The target is bacterial Mini-ribonuclease 3.

Target sequence: MEKENITELTHEEKNKQERNNKEDNKTEKNFLQSVQDTFGKGKLKPSQYSALGLAYIGDGVYDLIIRTIVLDLGNGKVKNFHRMTSNIVKAESQAKVVNAILDSLTDEEMAIFKHGRNAKSATSAKNASITDYRIATGFEALIGYLYLSHEMDRAMELVKEGLTKTELLPYTLS

Starting binder: VDREALAEELDRPLYEWLDRNASPESMERLARKRRAVVEAERNGDSEETKERAAAEFWDAFDVAFEEARQ

Predicted complex (target, then binder):
């Protein structure tokens, strides 16, 4: 009976090893782990941050994802990179992404999104409707939550789905 | 028509899914709340008025969405 359990553990260990090997060429640690190992872990659990705090970090995480995608198209004029990135990360575009992925959100993810969407901000959006701005805040809160929760594989699934369905990807996925 | 502004805000697949699966009453309320947001922005109403219109729109959206999921 324990030998059969050992066999199952071996299969699980093999699967973990294969995932780690696929990522070794990029980093030895994921980005969040590297920050926390270097500067210390935050005192709050992800669920304890305010919605606007989650959106604060999620804005940066989403921006980094999109800039990476844009840069990976190859060398070009930086002005064009900024324009492409801005067109994808602006509130109107984020609202379209959210609307395209709402049916893919778990109940937990929906709750986090609503927490960010419903949070009152002291600032008004200059170039977006109030509804687009607050939907974008909800999306950023969700991305921030997933990032701080070590769920970036899930965040990437949602971002890929949203960008694909809205045709905002600057290239065709293979 | 009354629902055009809603369909533009939600994009077509989401709107059609809601229209098929939520009650007509919830969809009519949602469309009215969308109009109220558009009018508040167009009229340059106070930030407090615009925020209230948006909150009411999302309350109506959450009702329609939950109905459609069931």
């Amino acid at each position: 009976m324990e030998k059969e359990n050992i066999t199952e553990l071996t299969h699980e260990e093999k699967n973990k090893q294969e995932r780690n090997n696929k990522e070794d060429n990029k980093t030895e640690k994921n980005f969040l782990q590297s920050v926390q190992d270097t500067f210390g872990k935050g005192k709050l659990k992800p669920s304890q941050y305010s919605a606007l705090g989650l959106a604060y970090i999620g804005d940066g995480v989403y921006d980094l994802i999109i800039r990476t995608i844009v840069l990976d198209l190859g060398n070009g004029k930086v002005k064009n990179f900024h324009r492409m990135t801005s067109n994808i990360v602006k509130a109107e575009s984020q609202a379209k992404v959210v609307n395209a992925i709402l049916d893919s959100l778990t109940d937990e993810e929906m709750a986090i999104f609503k927490h960010g969407r419903n949070a009152k901000s002291a600032t008004s959006a200059k170039n977006a409707s109030i509804t687009d701005y607050r939907i974008a805040t909800g999306f950023e809160a969700l991305i921030g939550y997933l990032y701080l929760s070590h769920e970036m594989d899930r965040a990437m699934e949602l971002v890929k789905e949203g960008l694909t369905k809205t045709e905002l990807l600057p290239y065709t996925l293979s | 028509v009354d629902r055009e502004a809603l369909a533009e805000e939600l994009d077509r697949p989401l709107y059609e899914w809601l229209d098929r699966n939520a009650s007509p009453e919830s969809m009519e309320r949602l469309a009215r709340k969308r109009r109220a947001v558009v009018e508040a922005e167009r009229n340059g109403d106070s930030e407090e008025t615009k925020e209230r219109a948006a909150a009411e729109f999302w309350d109506a959206f959450d009702v329609a969405f939950e109905e459609a999921r069931q």

All structures here are computer models, and every effect on binding is predicted from them rather than measured.

## Mutant 1

Q: What do W17K and E51Q do to the starting binder?

A: The mutant scores far above it. In binder helix 2, W17 has no steady partner, whereas K17 forms a salt bridge with target D103. In helix 4, Q51 keeps the old packing against target I130 and adds a hydrogen bond to R134. Binder D11 also settles against target N99. Either mutation could account for the gain, and both are kept in the reference, the best design so far.

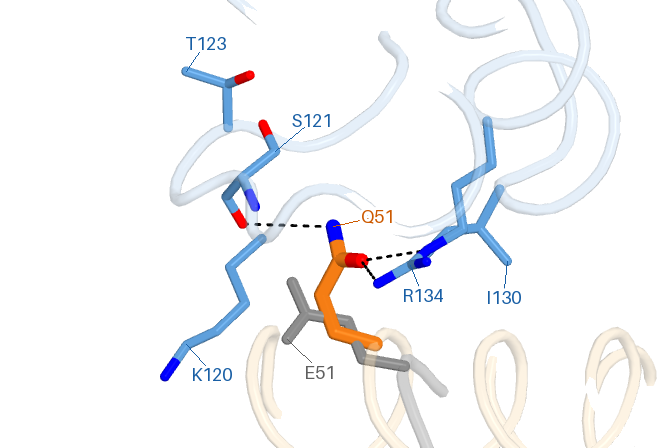
E51Q, with the old side chain in gray, the new one in orange and target residues, including I130 and R134, in blue. Each close-up shows one of several predicted models, with close polar atoms joined by dashes; some don't hold up in repeat predictions, and the text doesn't count them.

## Mutant 2

Q: How does the reference respond to K17A with F65V?

A: The pair ranks far worse, and the model cannot place the binder reliably. Alanine cannot keep the salt bridge to target D103, and valine is probably too short to cover target L102 and M110 as F65 does from helix 4. Either loss could be responsible.

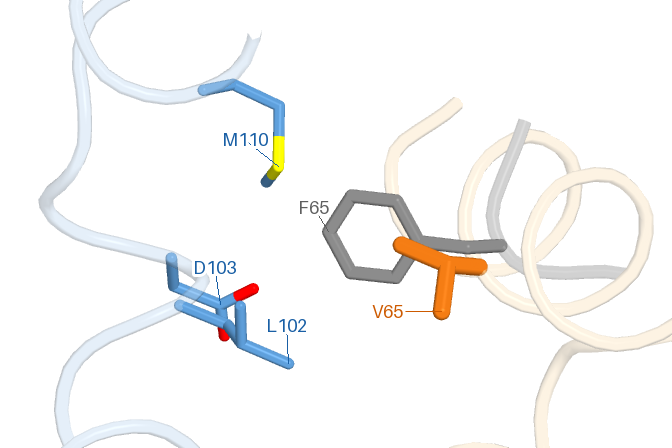
F65V beside target L102, D103 and M110.

## Mutant 3

Q: What about D11Y together with F57L?

A: Predicted binding is much weaker, with no dependable model of the complex. In the reference, loop residue D11 lies against target N99, and F57 in helix 4 against target T131. Tyrosine may crowd the first site or leucine underfill the second.

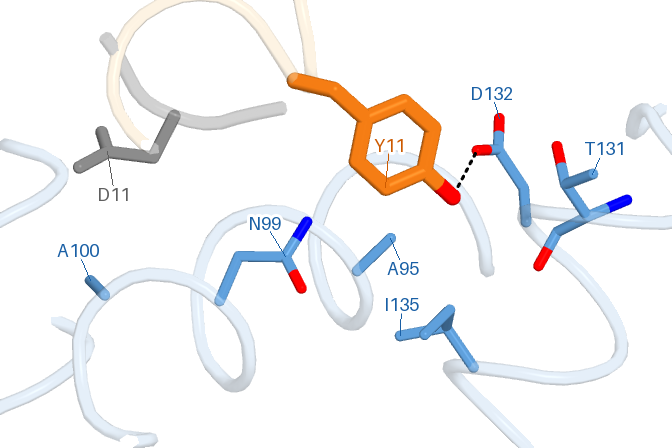
D11Y among target residues including N99, T131 and D132.

## Mutant 4

Q: Where do E9K and A55Q leave the design?

A: It ranks better and becomes the reference. In helix 1, E9 hydrogen-bonds to target T131 but sits near the like charge of D132. K9 turns that likely repulsion into a salt bridge and hydrogen-bonds to target S129 and T131. In helix 4, A55 only grazes target R134, while the longer Q55 hydrogen-bonds to both R134 and N118 and rests against the latter. Both changes look useful, though their effects cannot be separated.

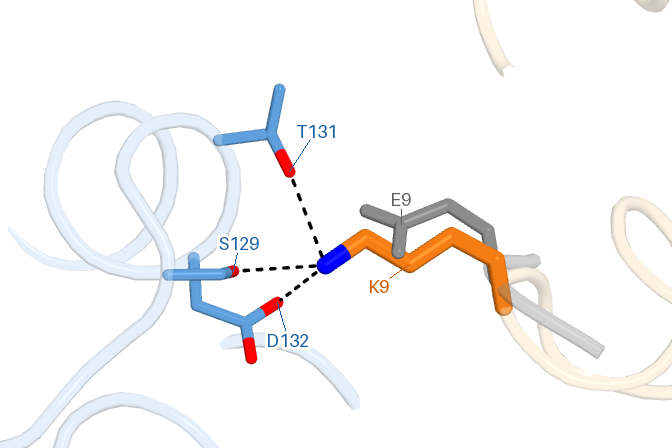
E9K with target S129, T131 and D132.

## Mutant 5

Q: What follows from R20E and E41L?

A: This mutant scores far below the reference, and its position on the target is uncertain. E41 in helix 3 lies against target S129 and I130 and hydrogen-bonds to the I130 backbone, which a leucine side chain cannot do. Binder R20 has no lasting target contact, but reversing its charge may also matter.

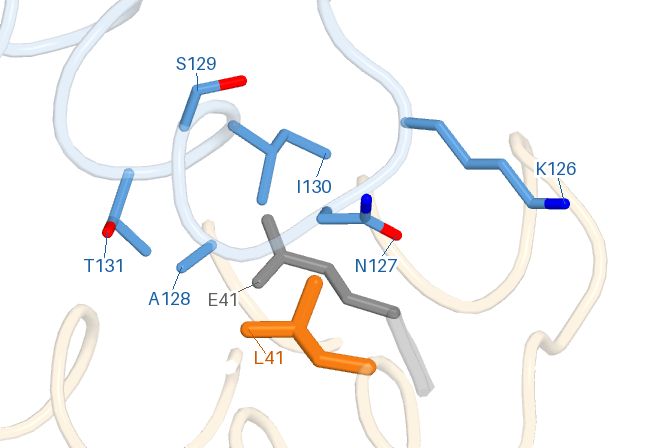
E41L beside the target stretch from K126 to T131.

## Mutant 6

Q: How does K17Y fare on its own?

A: It is predicted to bind more weakly. K17 touches target D103 and pairs with its charge, while the neutral tyrosine finds no steady partner. This suggests that the salt bridge matters more than aromatic bulk here.

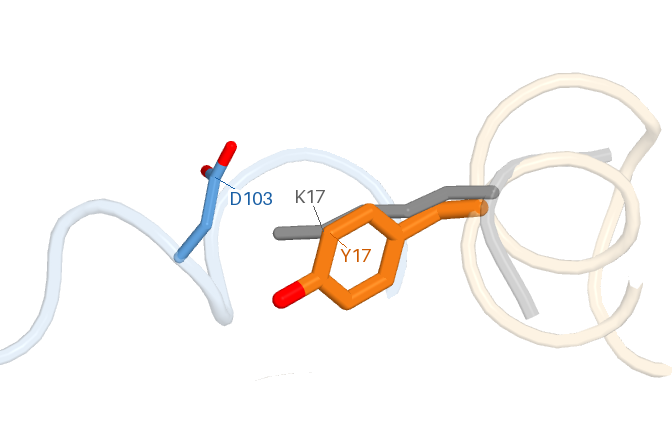
K17Y next to target D103.

## Mutant 7

Q: What is the effect of W58F?

A: The mutant ranks far better and is the new reference. From the middle of helix 4, both rings contact target R117, T131, R134 and I135, so these contacts alone do not explain the gain. The smaller ring may fit more comfortably, perhaps allowing the salt bridge that now appears between binder D62 and target K114.

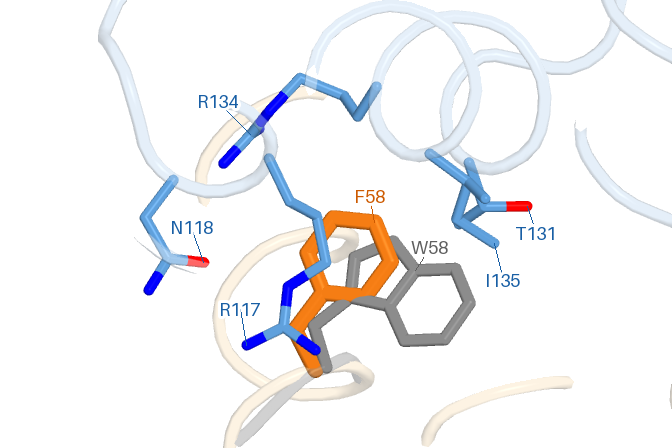
W58F amid target R117, N118, T131, R134 and I135.

## Mutant 8

Q: How does K50W compare with the reference?

A: It scores far below it. Early in helix 4, K50 just brushes target I130, whereas tryptophan presses against it, and binder Q51 gains a backbone hydrogen bond with target R134. However, binder K9 loses its hydrogen bond to target S129, and binder D62 its salt bridge to target K114. The bulky ring may shift the binder at the expense of these distant contacts.

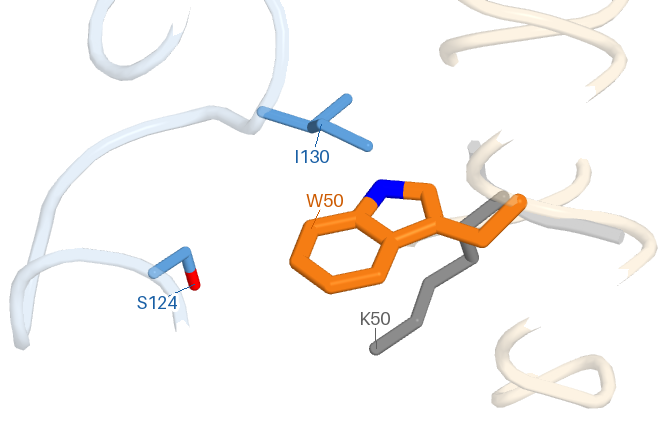
K50W near target S124 and I130.

## Mutant 9

Q: What happens with D62R?

A: Binding is predicted to be far weaker, and no convincing arrangement of the two proteins emerges. D62 in helix 4 forms salt bridges with target K114 and R117. Arginine would bring a positive charge to that positive patch, making repulsion the likely cause.

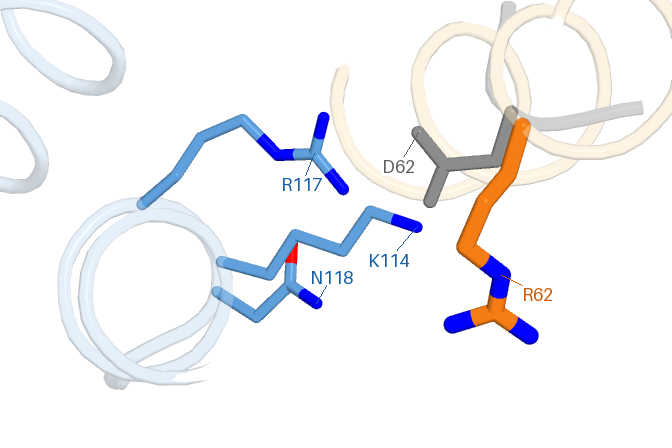
D62R overlaid on the reference pose, with target K114, R117 and N118.

## Mutant 10

Q: And L14H combined with F58L?

A: The combination ranks far worse and yields no trustworthy pose. In helix 2, the more polar histidine may not reproduce the packing of L14 against target N99. Leucine at binder position 58 lacks the flat ring that meets target R117, T131, R134 and I135. Either could be at fault.

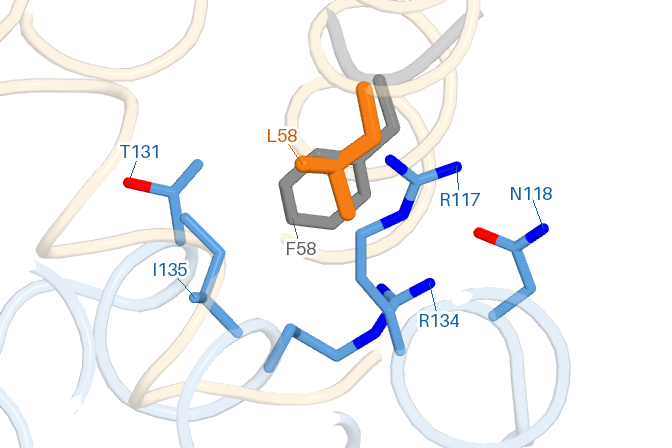
F58L placed on the reference pose, near target R117, T131, R134 and I135.

## Mutant 11

Q: Where does F61I rank?

A: It ranks worse than the reference. F61 reaches from helix 4 to target L102, but isoleucine makes no consistent contact, probably because it is shorter. Elsewhere, binder K50 replaces Q51 against target I130, and binder F65 meets target D103, apparently without making up the loss.

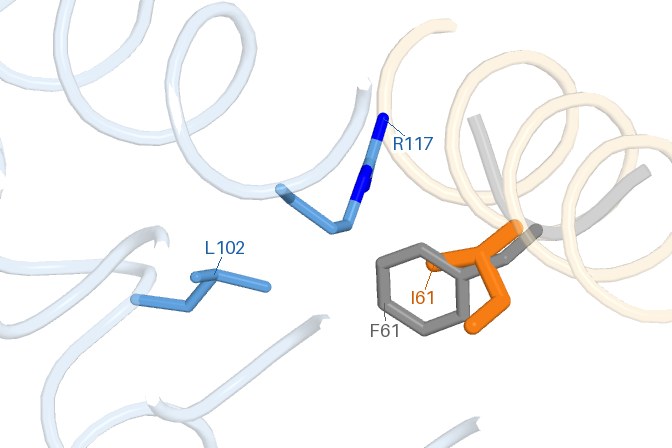
F61I with target L102 and R117.

## Mutant 12

Q: What comes of pairing Q55R with F58W?

A: The mutant is predicted to bind much more weakly. R55 still touches target N118 but lacks glutamine's hydrogen bonds to N118 and R134. W58 keeps the same neighbors, yet binder D62 loses its salt bridge to target K114. New hydrogen bonds from binder K9 and R34 to target N99 and T131, respectively, seem not to compensate. Undoing W58F could explain the drop by itself, so the cost of Q55R is unclear.

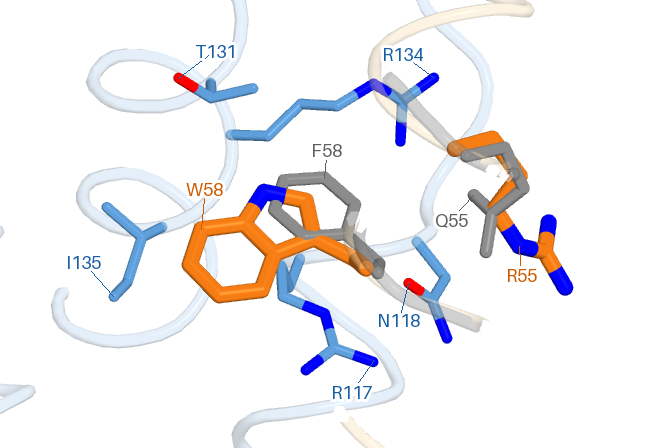
F58W and Q55R with target residues including R117, N118 and R134.

## Mutant 13

Q: How do L14Y and K17Y perform together?

A: They score far below the reference. Y14 keeps the contact with target N99 and also reaches L102, but Y17 gives up the salt bridge to target D103, and binder D11 leaves target N99. K17Y alone costs less in an earlier reference, hinting that L14Y adds to the damage.

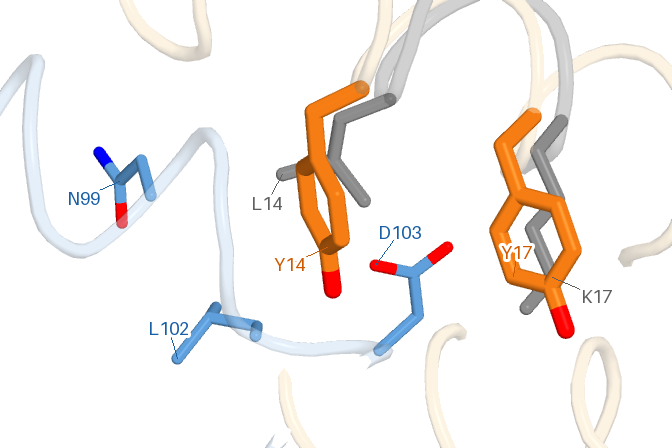
L14Y and K17Y beside target N99, L102 and D103.

## Mutant 14

Q: What is predicted for Q55H with D62S?

A: Far weaker binding is expected, and the model settles on no clear placement. Serine has no charge to pair with target K114 and R117, and histidine may not match glutamine's hydrogen bonds to target N118 and R134. The share due to each is unknown.

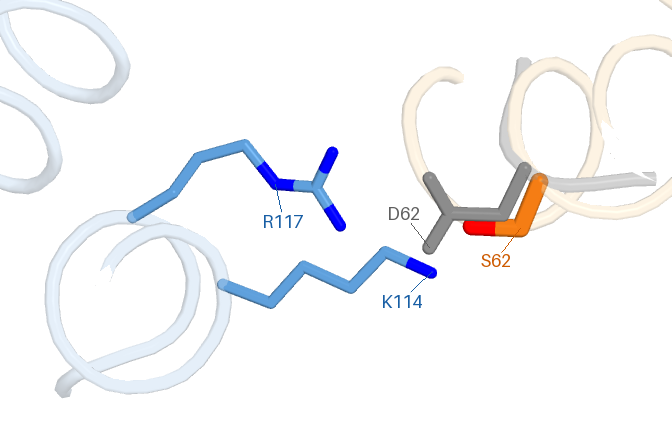
D62S superimposed on the reference pose, with target K114 and R117.

## Mutant 15

Q: What does L10Y do?

A: It scores below the reference. Loop residue L10 hardly reaches target N99, while tyrosine lies against target K96. Its binder neighbor K9, however, loses the hydrogen bonds to target S129 and T131 and the salt bridge to D132, which probably outweighs the new contact.

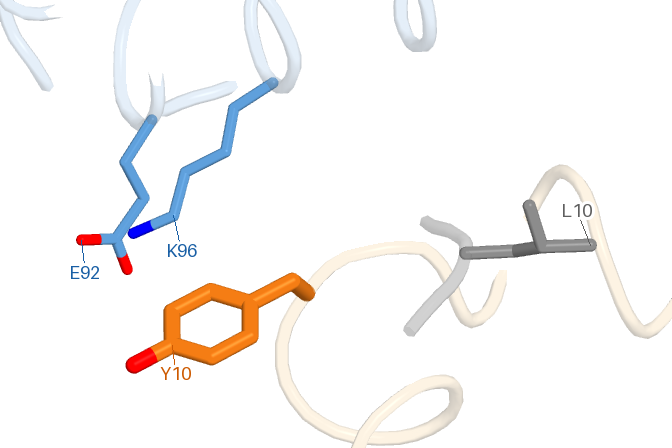
L10Y near target E92 and K96, with the old binder overlaid on the new pose.

## Mutant 16

Q: How do E47Q and F65Y affect the ranking?

A: The mutant is about level with the reference, which stays as it is. In helix 4, E47 hydrogen-bonds to target S124, whereas Q47 merely skims target I130. Y65 retains the packing against target L102 and M110 and adds hydrogen bonds to D103 and the L102 backbone. The loss and gain may cancel, or both may be minor.

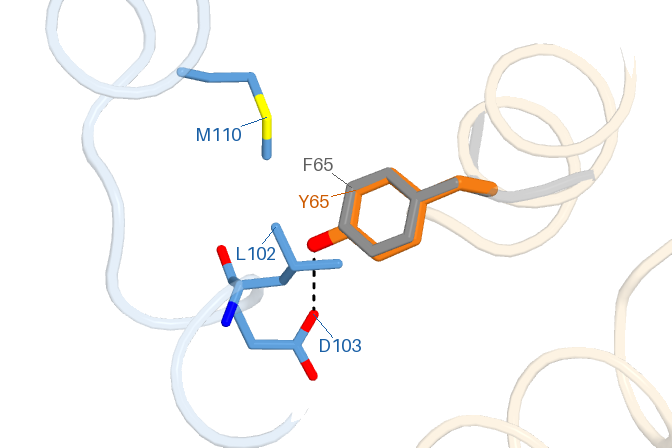
F65Y with target L102, D103 and M110.

## The best design and what the target wants

The top-ranked design is mutant 7, which carries E9K, W17K, E51Q, A55Q and W58F. It scores far above the start, and its interface is modelled with confidence.

Its sequence: VDREALAEKLDRPLYEKLDRNASPESMERLARKRRAVVEAERNGDSEETKQRAAQEFFDAFDVAFEEARQ

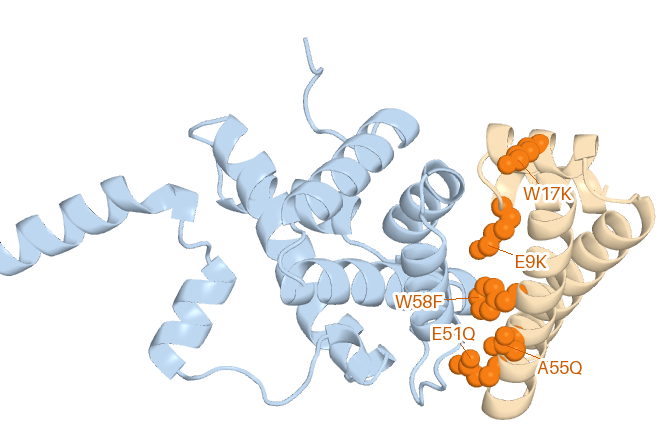
The whole complex, with the target in pale blue, the binder in pale orange and side chains that differ from the start as orange spheres.

The predictions favor an aromatic face on binder helix 4: F57 against target T131, F58 among R117, T131, R134 and I135, F61 against L102, and F65 against L102 and M110. The clearest evidence is at position 58, where phenylalanine outranks tryptophan, and at 61, where it outranks isoleucine. Tyrosine appears tolerable at 65.

Around that face, they favor complementary charges: binder K17 for target D103, D62 for target K114 and R117, and probably K9 for target D132. Binder R69 also pairs with target D107, though no mutant tests it. Hydrogen-bonding side chains seem to suit binder positions 41, 51 and 55, with glutamate reaching the target's I130 backbone and the glutamines reaching its N118 and R134.

The predictions argue against a positive charge at binder position 62 and against large aromatic rings at 10, 17 and 50, and possibly at 11 and 14. On this target, extra packing appears to be a poor trade when it displaces salt bridges and hydrogen bonds elsewhere.